# Reading an antibody interface through its substitutions

The target is a bacterial UspA domain-containing protein.

Target sequence: MTVVLAWTTTPEGRAAEETAVAEARRRSLDLVVVPMQEGTPQVAADGVQVRVHEPDERDRDLAGDFLDIAAEEDATLIVIGVRHRSAIGKLILGSTAQQVLLEAAAPVLAVKAAR

Starting antibody Fv, with VH and VL each numbered sequentially: VH: QVQLQQSGADLVRPGASVKLSCTASGFDITIGSIHWVKQRPEQGLEWIGRINPENGDTKYAPKFQDKATLTADTSSNTAYLQLSSLTSEDTAVYYCGREGPEMSWGQGTTLTVSS VL: DIVMTQSQKLMSTSVGDRVSITCKASQIVKSYLAWYQQKPGQSPKPLIYLASKRLTGVPDRFTGSGSGTDFTLTINNVQSDDLADYFCLQRYKYPFTFGAGTKLELK

Predicted starting complex, target first:
Amino acid sequence: MTVVLAWTTTPEGRAAEETAVAEARRRSLDLVVVPMQEGTPQVAADGVQVRVHEPDERDRDLAGDFLDIAAEEDATLIVIGVRHRSAIGKLILGSTAQQVLLEAAAPVLAVKAAR
Amino acid sequence: QVQLQQSGADLVRPGASVKLSCTASGFDITIGSIHWVKQRPEQGLEWIGRINPENGDTKYAPKFQDKATLTADTSSNTAYLQLSSLTSEDTAVYYCGREGPEMSWGQGTTLTVSS
Amino acid sequence: DIVMTQSQKLMSTSVGDRVSITCKASQIVKSYLAWYQQKPGQSPKPLIYLASKRLTGVPDRFTGSGSGTDFTLTINNVQSDDLADYFCLQRYKYPFTFGAGTKLELK
């Protein structure tokens, strides 16, 4: 049983990281960090076991790879960052976030950056 | 309910082209990729390719690269498989499938190519 | 292309039996293997993904096992409703490839 984070270096990604750490600590669960971009995640969390699960290099889309990892890790909570779009005052989700929400087997916590 | 509805059975002559449709209901077709599969009793199931309807990106199996063209129309929530220069080898059931942890299939379209 | 081999084309069984259907990949596909059931006139129905994860609504008498190249679908306590074709699909590398199928029928 784990908390699984879709890791990015965007403002919403950093907010999702903070939230994922807090949830893993509150639930007494390991945090699994899945990179959704290039870079080495350095997630420090007192009292939380953190590990990185790199997606396999294979022919599949990134959202599908993330969902497969979440299933392999027996995620009880999935945490993702979402962009706030205010062109017409509505939240617009990218296709990766929509696919995760549609297909995840565990609850998804979508985190926005502060305005 | 999330479903893929495929066009009805078709009978065509050799040398013609045909365009098979796959309409999403219960979800936006831009969420994830749409795959196409050919099934013949003696040759089994063959993956034709996939399209990402959000950006039009396609990938084809090498044997179908000059036979099949995948397109999508997001305004009608529909993906298409066009088959050209039809021969008797193209007689088959064609399935569309939605990308996910598993592949969820439409009901199939029977194509018969007969002189 | 990764070739998926199901060595048994036909298996005869009786209600209540335990059967095992095998699938072998020509290259390592890790755990990116799915199992499908298909009855005549119907589209394929997904049973197992990631080699061992049952989809919601699939009875627990269906179990998937294996990784790498060798995979098994086991059906415990076979029911008459389980008489169908079963095939594997690798989803590791394009082109995605299917096994030729194993037909399960009554003795």

All structures and binding effects described here were computed, not measured.

## Trial 1: VH E54Y and E99F

VH Glu54 hydrogen-bonded to target Ser95, while VH Glu99 formed a salt bridge with target Arg60, close to the like-charged Asp61. Both were replaced with aromatic residues.

Predicted affinity was far lower, and the starting design remained the baseline. The variant could not be placed reliably on the target. Lost polar contacts or added bulk may have been responsible, but neither substitution was tested alone.

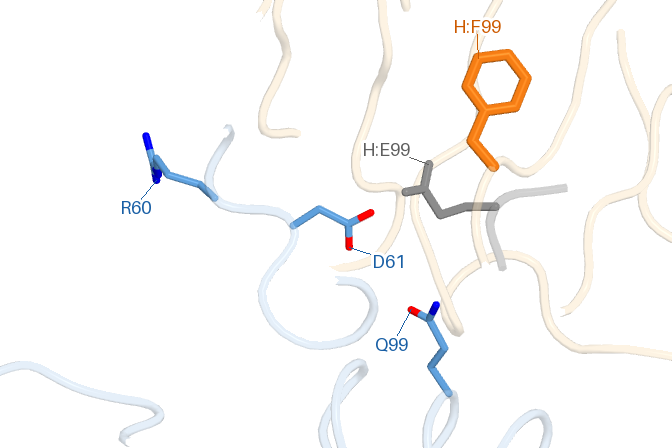
VH E99F near target Arg60, Asp61 and Gln99, with the old side chain gray, the new one orange and target residues blue. The close-ups each come from a single predicted structure, whose polar contacts are dashed; only those that persist from model to model count as bonds in the text.

## Trial 2: VL F96Y

VL Phe96, which only grazed target Asp59, became tyrosine.

The modelled interface improved, and F96Y entered the baseline. Tyr96 hydrogen-bonded to the backbone of Asp59. The ring was probably already well placed to bring an added hydroxyl within reach of this target loop.

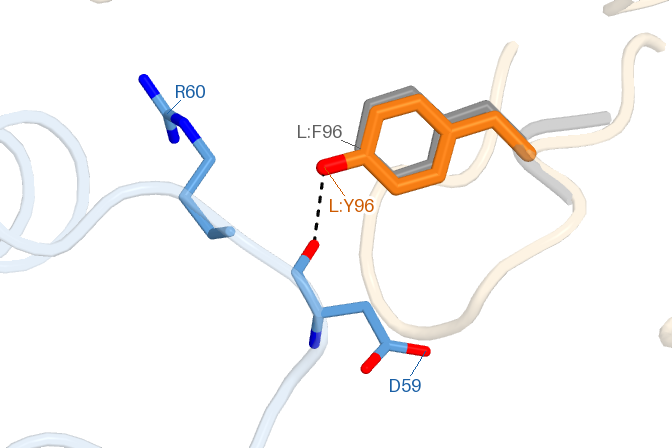
VL F96Y beside target Asp59 and Arg60.

## Trial 3: VH E99V and VL K30Y

These substitutions replaced two residues that both packed against and salt-bridged their partners: VH Glu99 with target Arg60, and VL Lys30 with target Asp56.

The pair scored far below the baseline and was dropped. Neither new residue kept a stable target contact. Elsewhere, VL Arg91 gained a salt bridge to target Asp68, but hydrogen bonds to target Asp59 and Asp61 disappeared. Lost charge pairing is a plausible cause, although the two effects cannot be separated.

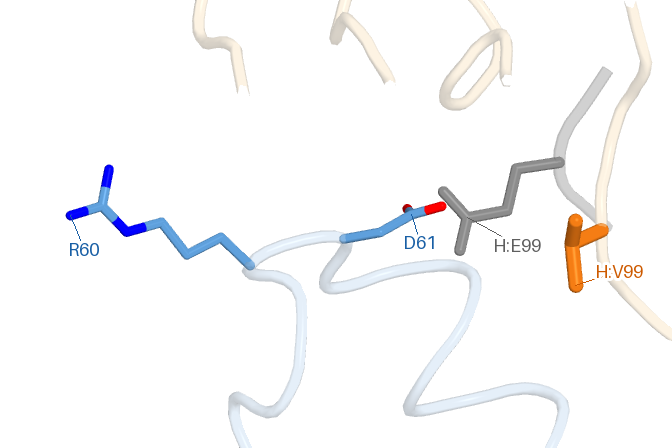
VH E99V beside target Arg60 and Asp61.

## Trial 4: VL Y92H

Histidine replaced VL Tyr92, which lay against target Arg58 and shared a backbone-to-backbone hydrogen bond with target Asp59.

The predicted effect was positive, and Y92H was carried forward. His92 kept the backbone bond but lost the packing against Arg58, so the contacts do not explain the gain.

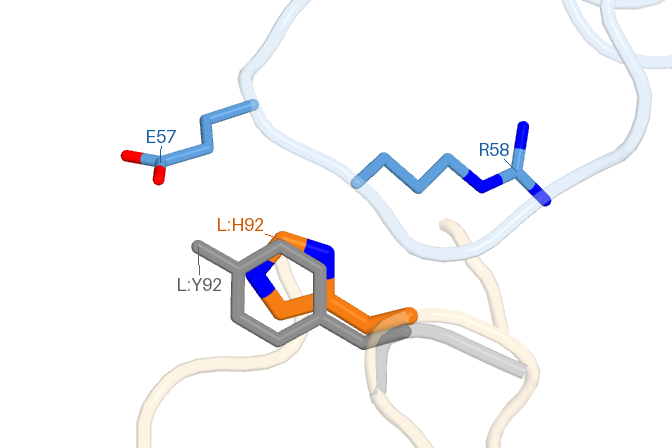
VL Y92H near target Glu57 and Arg58.

## Trial 5: VH N52Y

VH Asn52, which had no consistent target contact, became tyrosine.

Predicted affinity was about the same, and the baseline stood. Tyr52 packed against and hydrogen-bonded to target Asp61, and contacts appeared around target Leu102. However, VH Ser33 lost its hydrogen bonds to Asp61, suggesting that gains and losses cancelled.

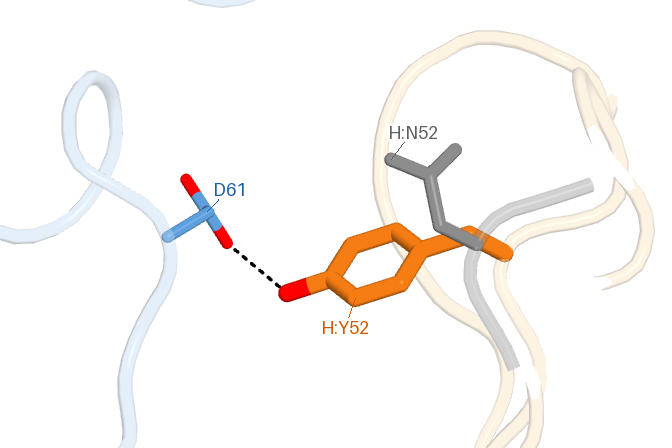
VH N52Y beside target Asp61.

## Trial 6: VL L50G

VL Leu50 rested against Asp68 and Glu72 on a target helix, and was changed to glycine.

The modelled interface deteriorated sharply, so leucine stayed. No dependable binding arrangement emerged. Even acidic side chains offer carbon surfaces for packing, and glycine probably left these uncovered while loosening CDR-L2.

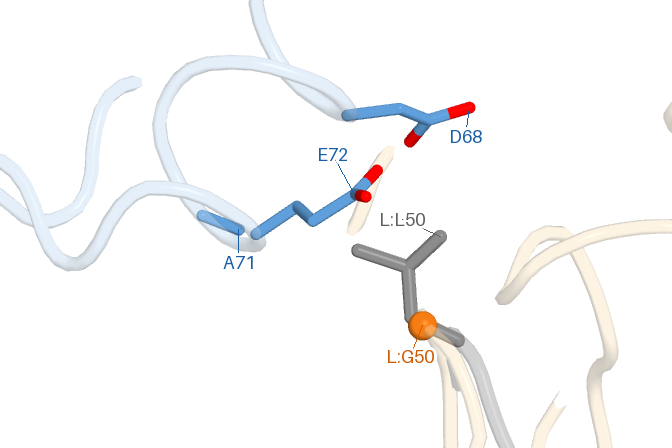
VL L50G near target Asp68, Ala71 and Glu72.

## Trial 7: VL Y32G

Glycine replaced VL Tyr32, which hydrogen-bonded to target Asp56 and lay against both it and target Arg58.

This was predicted to impair binding severely and was discarded. The antibody's position became uncertain, probably because a single substitution removed both a packing surface and a hydrogen-bonding group.

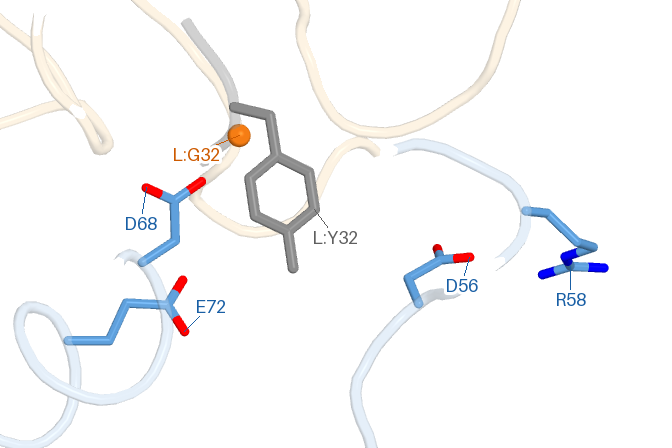
VL Y32G among target Asp56, Arg58, Asp68 and Glu72.

## Trial 8: VL Y96Q

VL Tyr96, hydrogen-bonded to the backbone of target Asp59, became glutamine.

The variant scored far below the baseline, which kept tyrosine, and yielded no trustworthy model of the complex. Glutamine can donate hydrogen bonds, yet even phenylalanine had supported a defined interface. The position therefore seemed to need the ring first, with the hydroxyl as a bonus.

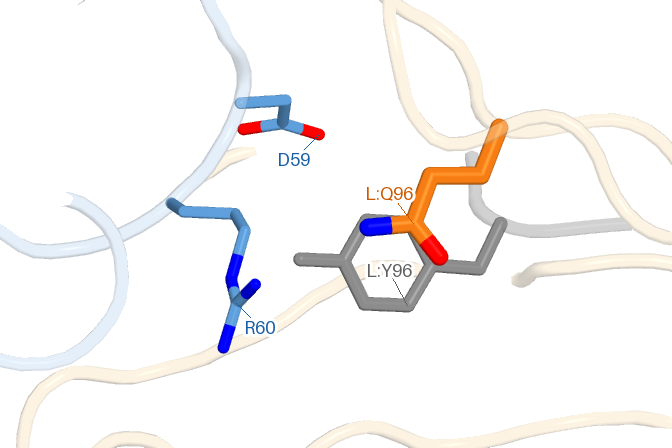
VL Y96Q beside target Asp59 and Arg60.

## Trial 9: VL R91W

VL Arg91 made a backbone hydrogen bond to target Arg58, while its positive charge sat near target Arg60. Tryptophan took its place.

The predicted effect was strongly negative, and the baseline was unchanged. The complex could not be modelled with confidence. Any relief from charge repulsion was perhaps outweighed by the difficulty of fitting a broad double ring.

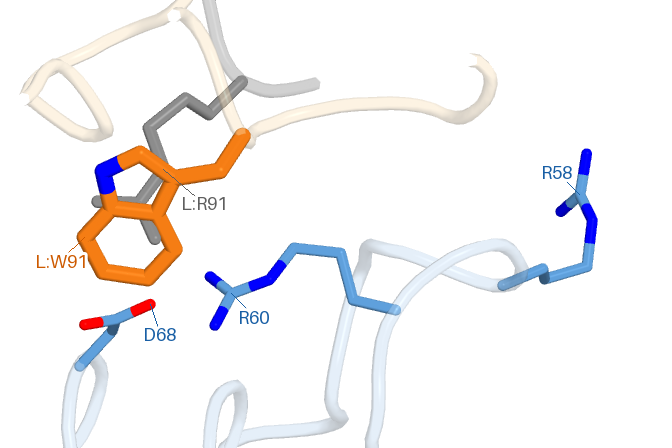
VL R91W near target Arg58, Arg60 and Asp68.

## Trial 10: VL Y94P

Proline replaced VL Tyr94, which held target Asp59 through packing and a backbone hydrogen bond.

Predicted affinity was lower, so tyrosine stayed. Pro94 still touched Asp59 but lost the hydrogen bond, consistent with proline lacking an amide hydrogen. Backbone bonds from VL His92 and VH Gly100 to the same target loop also vanished. New contacts, including a salt bridge from VH Arg50 to Asp59, apparently did not compensate.

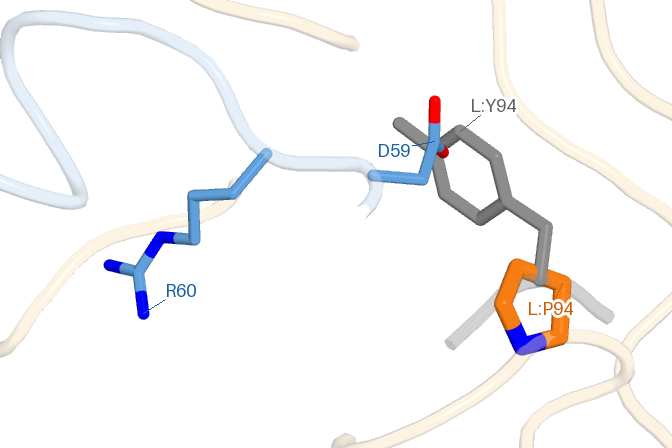
VL Y94P beside target Asp59 and Arg60.

## Trial 11: VH E102Y and VL R91Y

VH Glu102 had no lasting target contact, while VL Arg91 bonded through its backbone to target Arg58 and lay near the like-charged Arg60. Both became tyrosine.

The pair scored above the baseline and was adopted. VL Tyr91 kept the backbone bond and packed against Arg60, whereas VH Tyr102 found no steady partner. VH Glu99 traded its packing against Arg60 for hydrogen bonds with target Asp61 and Gln99, and VL His92 settled against Arg58. Tyr91 may have relieved repulsion with a ring smaller than tryptophan's, but neither substitution can be credited alone.

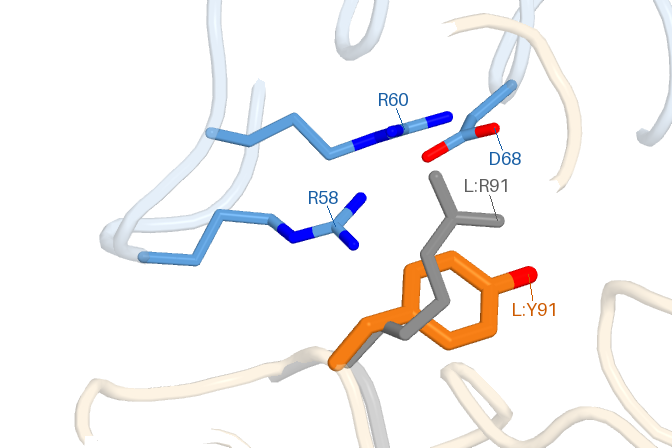
VL R91Y near target Arg58, Arg60 and Asp68.

## Trial 12: VH G32D

VH Gly32, in marginal contact with target Asp61 and Gln99, became aspartate.

Predicted affinity was much lower, and glycine was retained. No reliable placement was found. Aspartate probably crowded a tight space while bringing negative charge toward Asp61.

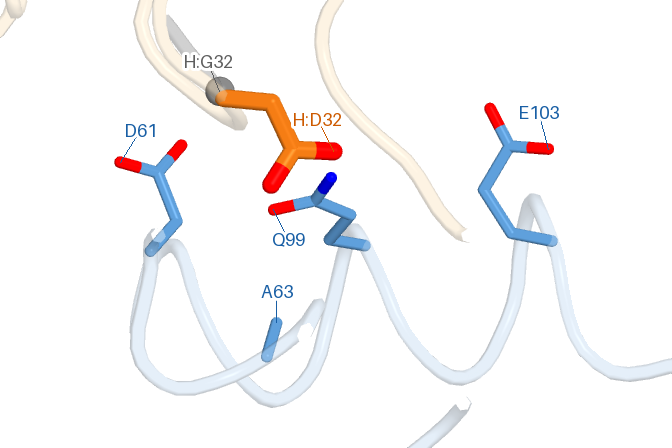
VH G32D laid onto the baseline pose, near target Asp61, Ala63, Gln99 and Glu103.

## Trial 13: VL H92Y

VL His92, now touching target Arg58 as well as bonding to the backbone of target Asp59, was changed back to tyrosine.

The variant scored about level with the baseline, so histidine stayed. Tyrosine made the same contacts, suggesting that histidine's earlier advantage depended on surroundings that had since changed.

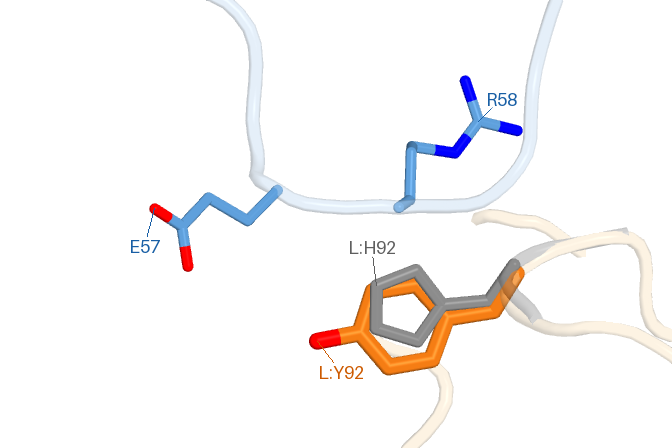
VL H92Y near target Glu57 and Arg58.

## Trial 14: VH R98L

Leucine replaced VH Arg98, the salt-bridge partner of target Glu103.

The modelled interface deteriorated greatly, and arginine was kept. The variant had no well-defined binding mode. Shorter and uncharged, leucine could not reproduce a salt bridge that likely anchored CDR-H3 to this target helix.

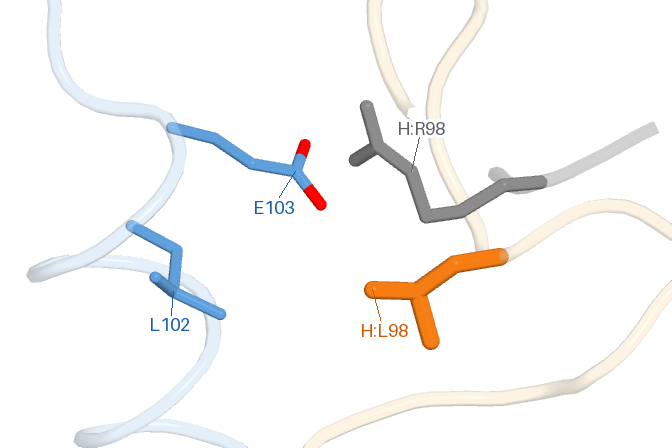
VH R98L beside target Leu102 and Glu103.

## Trial 15: VH I31V

VH Ile31, nestled against target Gln98 and Gln99, was shortened to valine.

The predicted effect was roughly neutral, leaving the baseline as it was. Val31 touched the same glutamines, so isoleucine's extra carbon apparently contributed little.

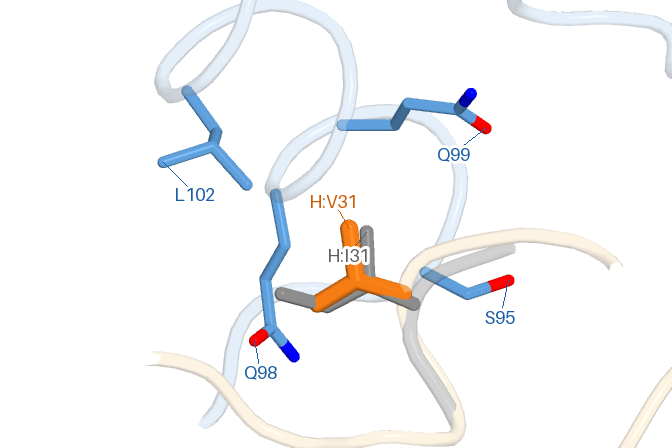
VH I31V among target Ser95, Gln98, Gln99 and Leu102.

## Trial 16: VH F27M

VH Phe27, which only brushed target Leu102, became methionine.

This was predicted to improve binding and joined the baseline. Met27 packed against Leu102, perhaps because a flexible hydrophobic chain could reach a surface that the rigid ring could not.

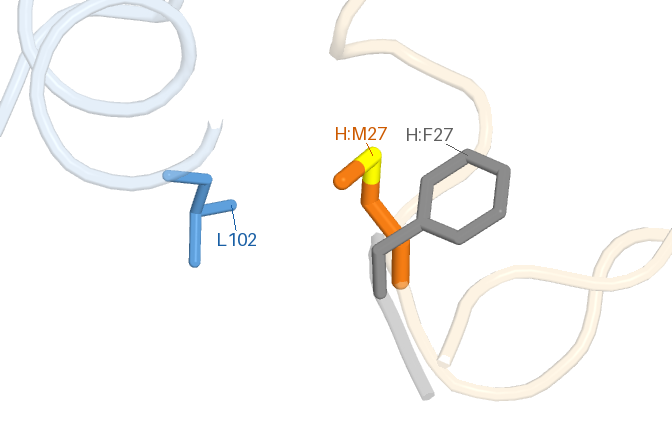
VH F27M beside target Leu102.

## The resulting design

The best design combined VH F27M and E102Y with VL R91Y, Y92H and F96Y. Its predicted affinity was far higher than that of the starting antibody.

Final sequence: VH: QVQLQQSGADLVRPGASVKLSCTASGMDITIGSIHWVKQRPEQGLEWIGRINPENGDTKYAPKFQDKATLTADTSSNTAYLQLSSLTSEDTAVYYCGREGPYMSWGQGTTLTVSS VL: DIVMTQSQKLMSTSVGDRVSITCKASQIVKSYLAWYQQKPGQSPKPLIYLASKRLTGVPDRFTGSGSGTDFTLTINNVQSDDLADYFCLQYHKYPYTFGAGTKLELK

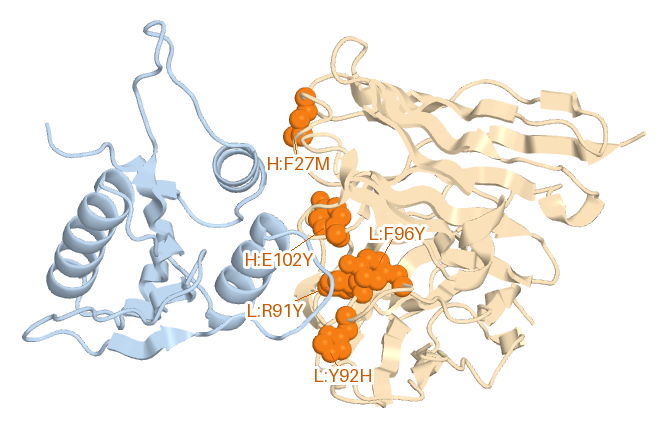
The final complex, with the target pale blue, the antibody pale orange and the substituted side chains as orange spheres.

## What this target wants from a binder

The predictions favor a close grip on the target loop from Asp56 to Asp61. That means complementary charges at VL Lys30 and VH Glu99, hydrogen-bonding rings at VL Tyr32 and Tyr96, and a small polar residue at VH Ser33. Backbone hydrogen bonds from VL Tyr91, His92 and Tyr94 and from CDR-H3 reinforce the hold. Tyrosine at VL position 91 was favored, though tested only alongside VH E102Y.

On the target helices, the models favor aliphatic packing from VL Leu50 against Asp68 and from VH Met27 against Leu102, with the positive VH Arg98 facing Glu103. VH position 31 accepts isoleucine or valine, and VL position 92 histidine or tyrosine.

The predictions argue against glycine at VL positions 32 and 50, tryptophan at VL 91, proline at VL 94, glutamine at VL 96 and aspartate at VH 32. They also disfavor trading the starting salt bridges for uncharged side chains, although only VH Arg98 was tested alone.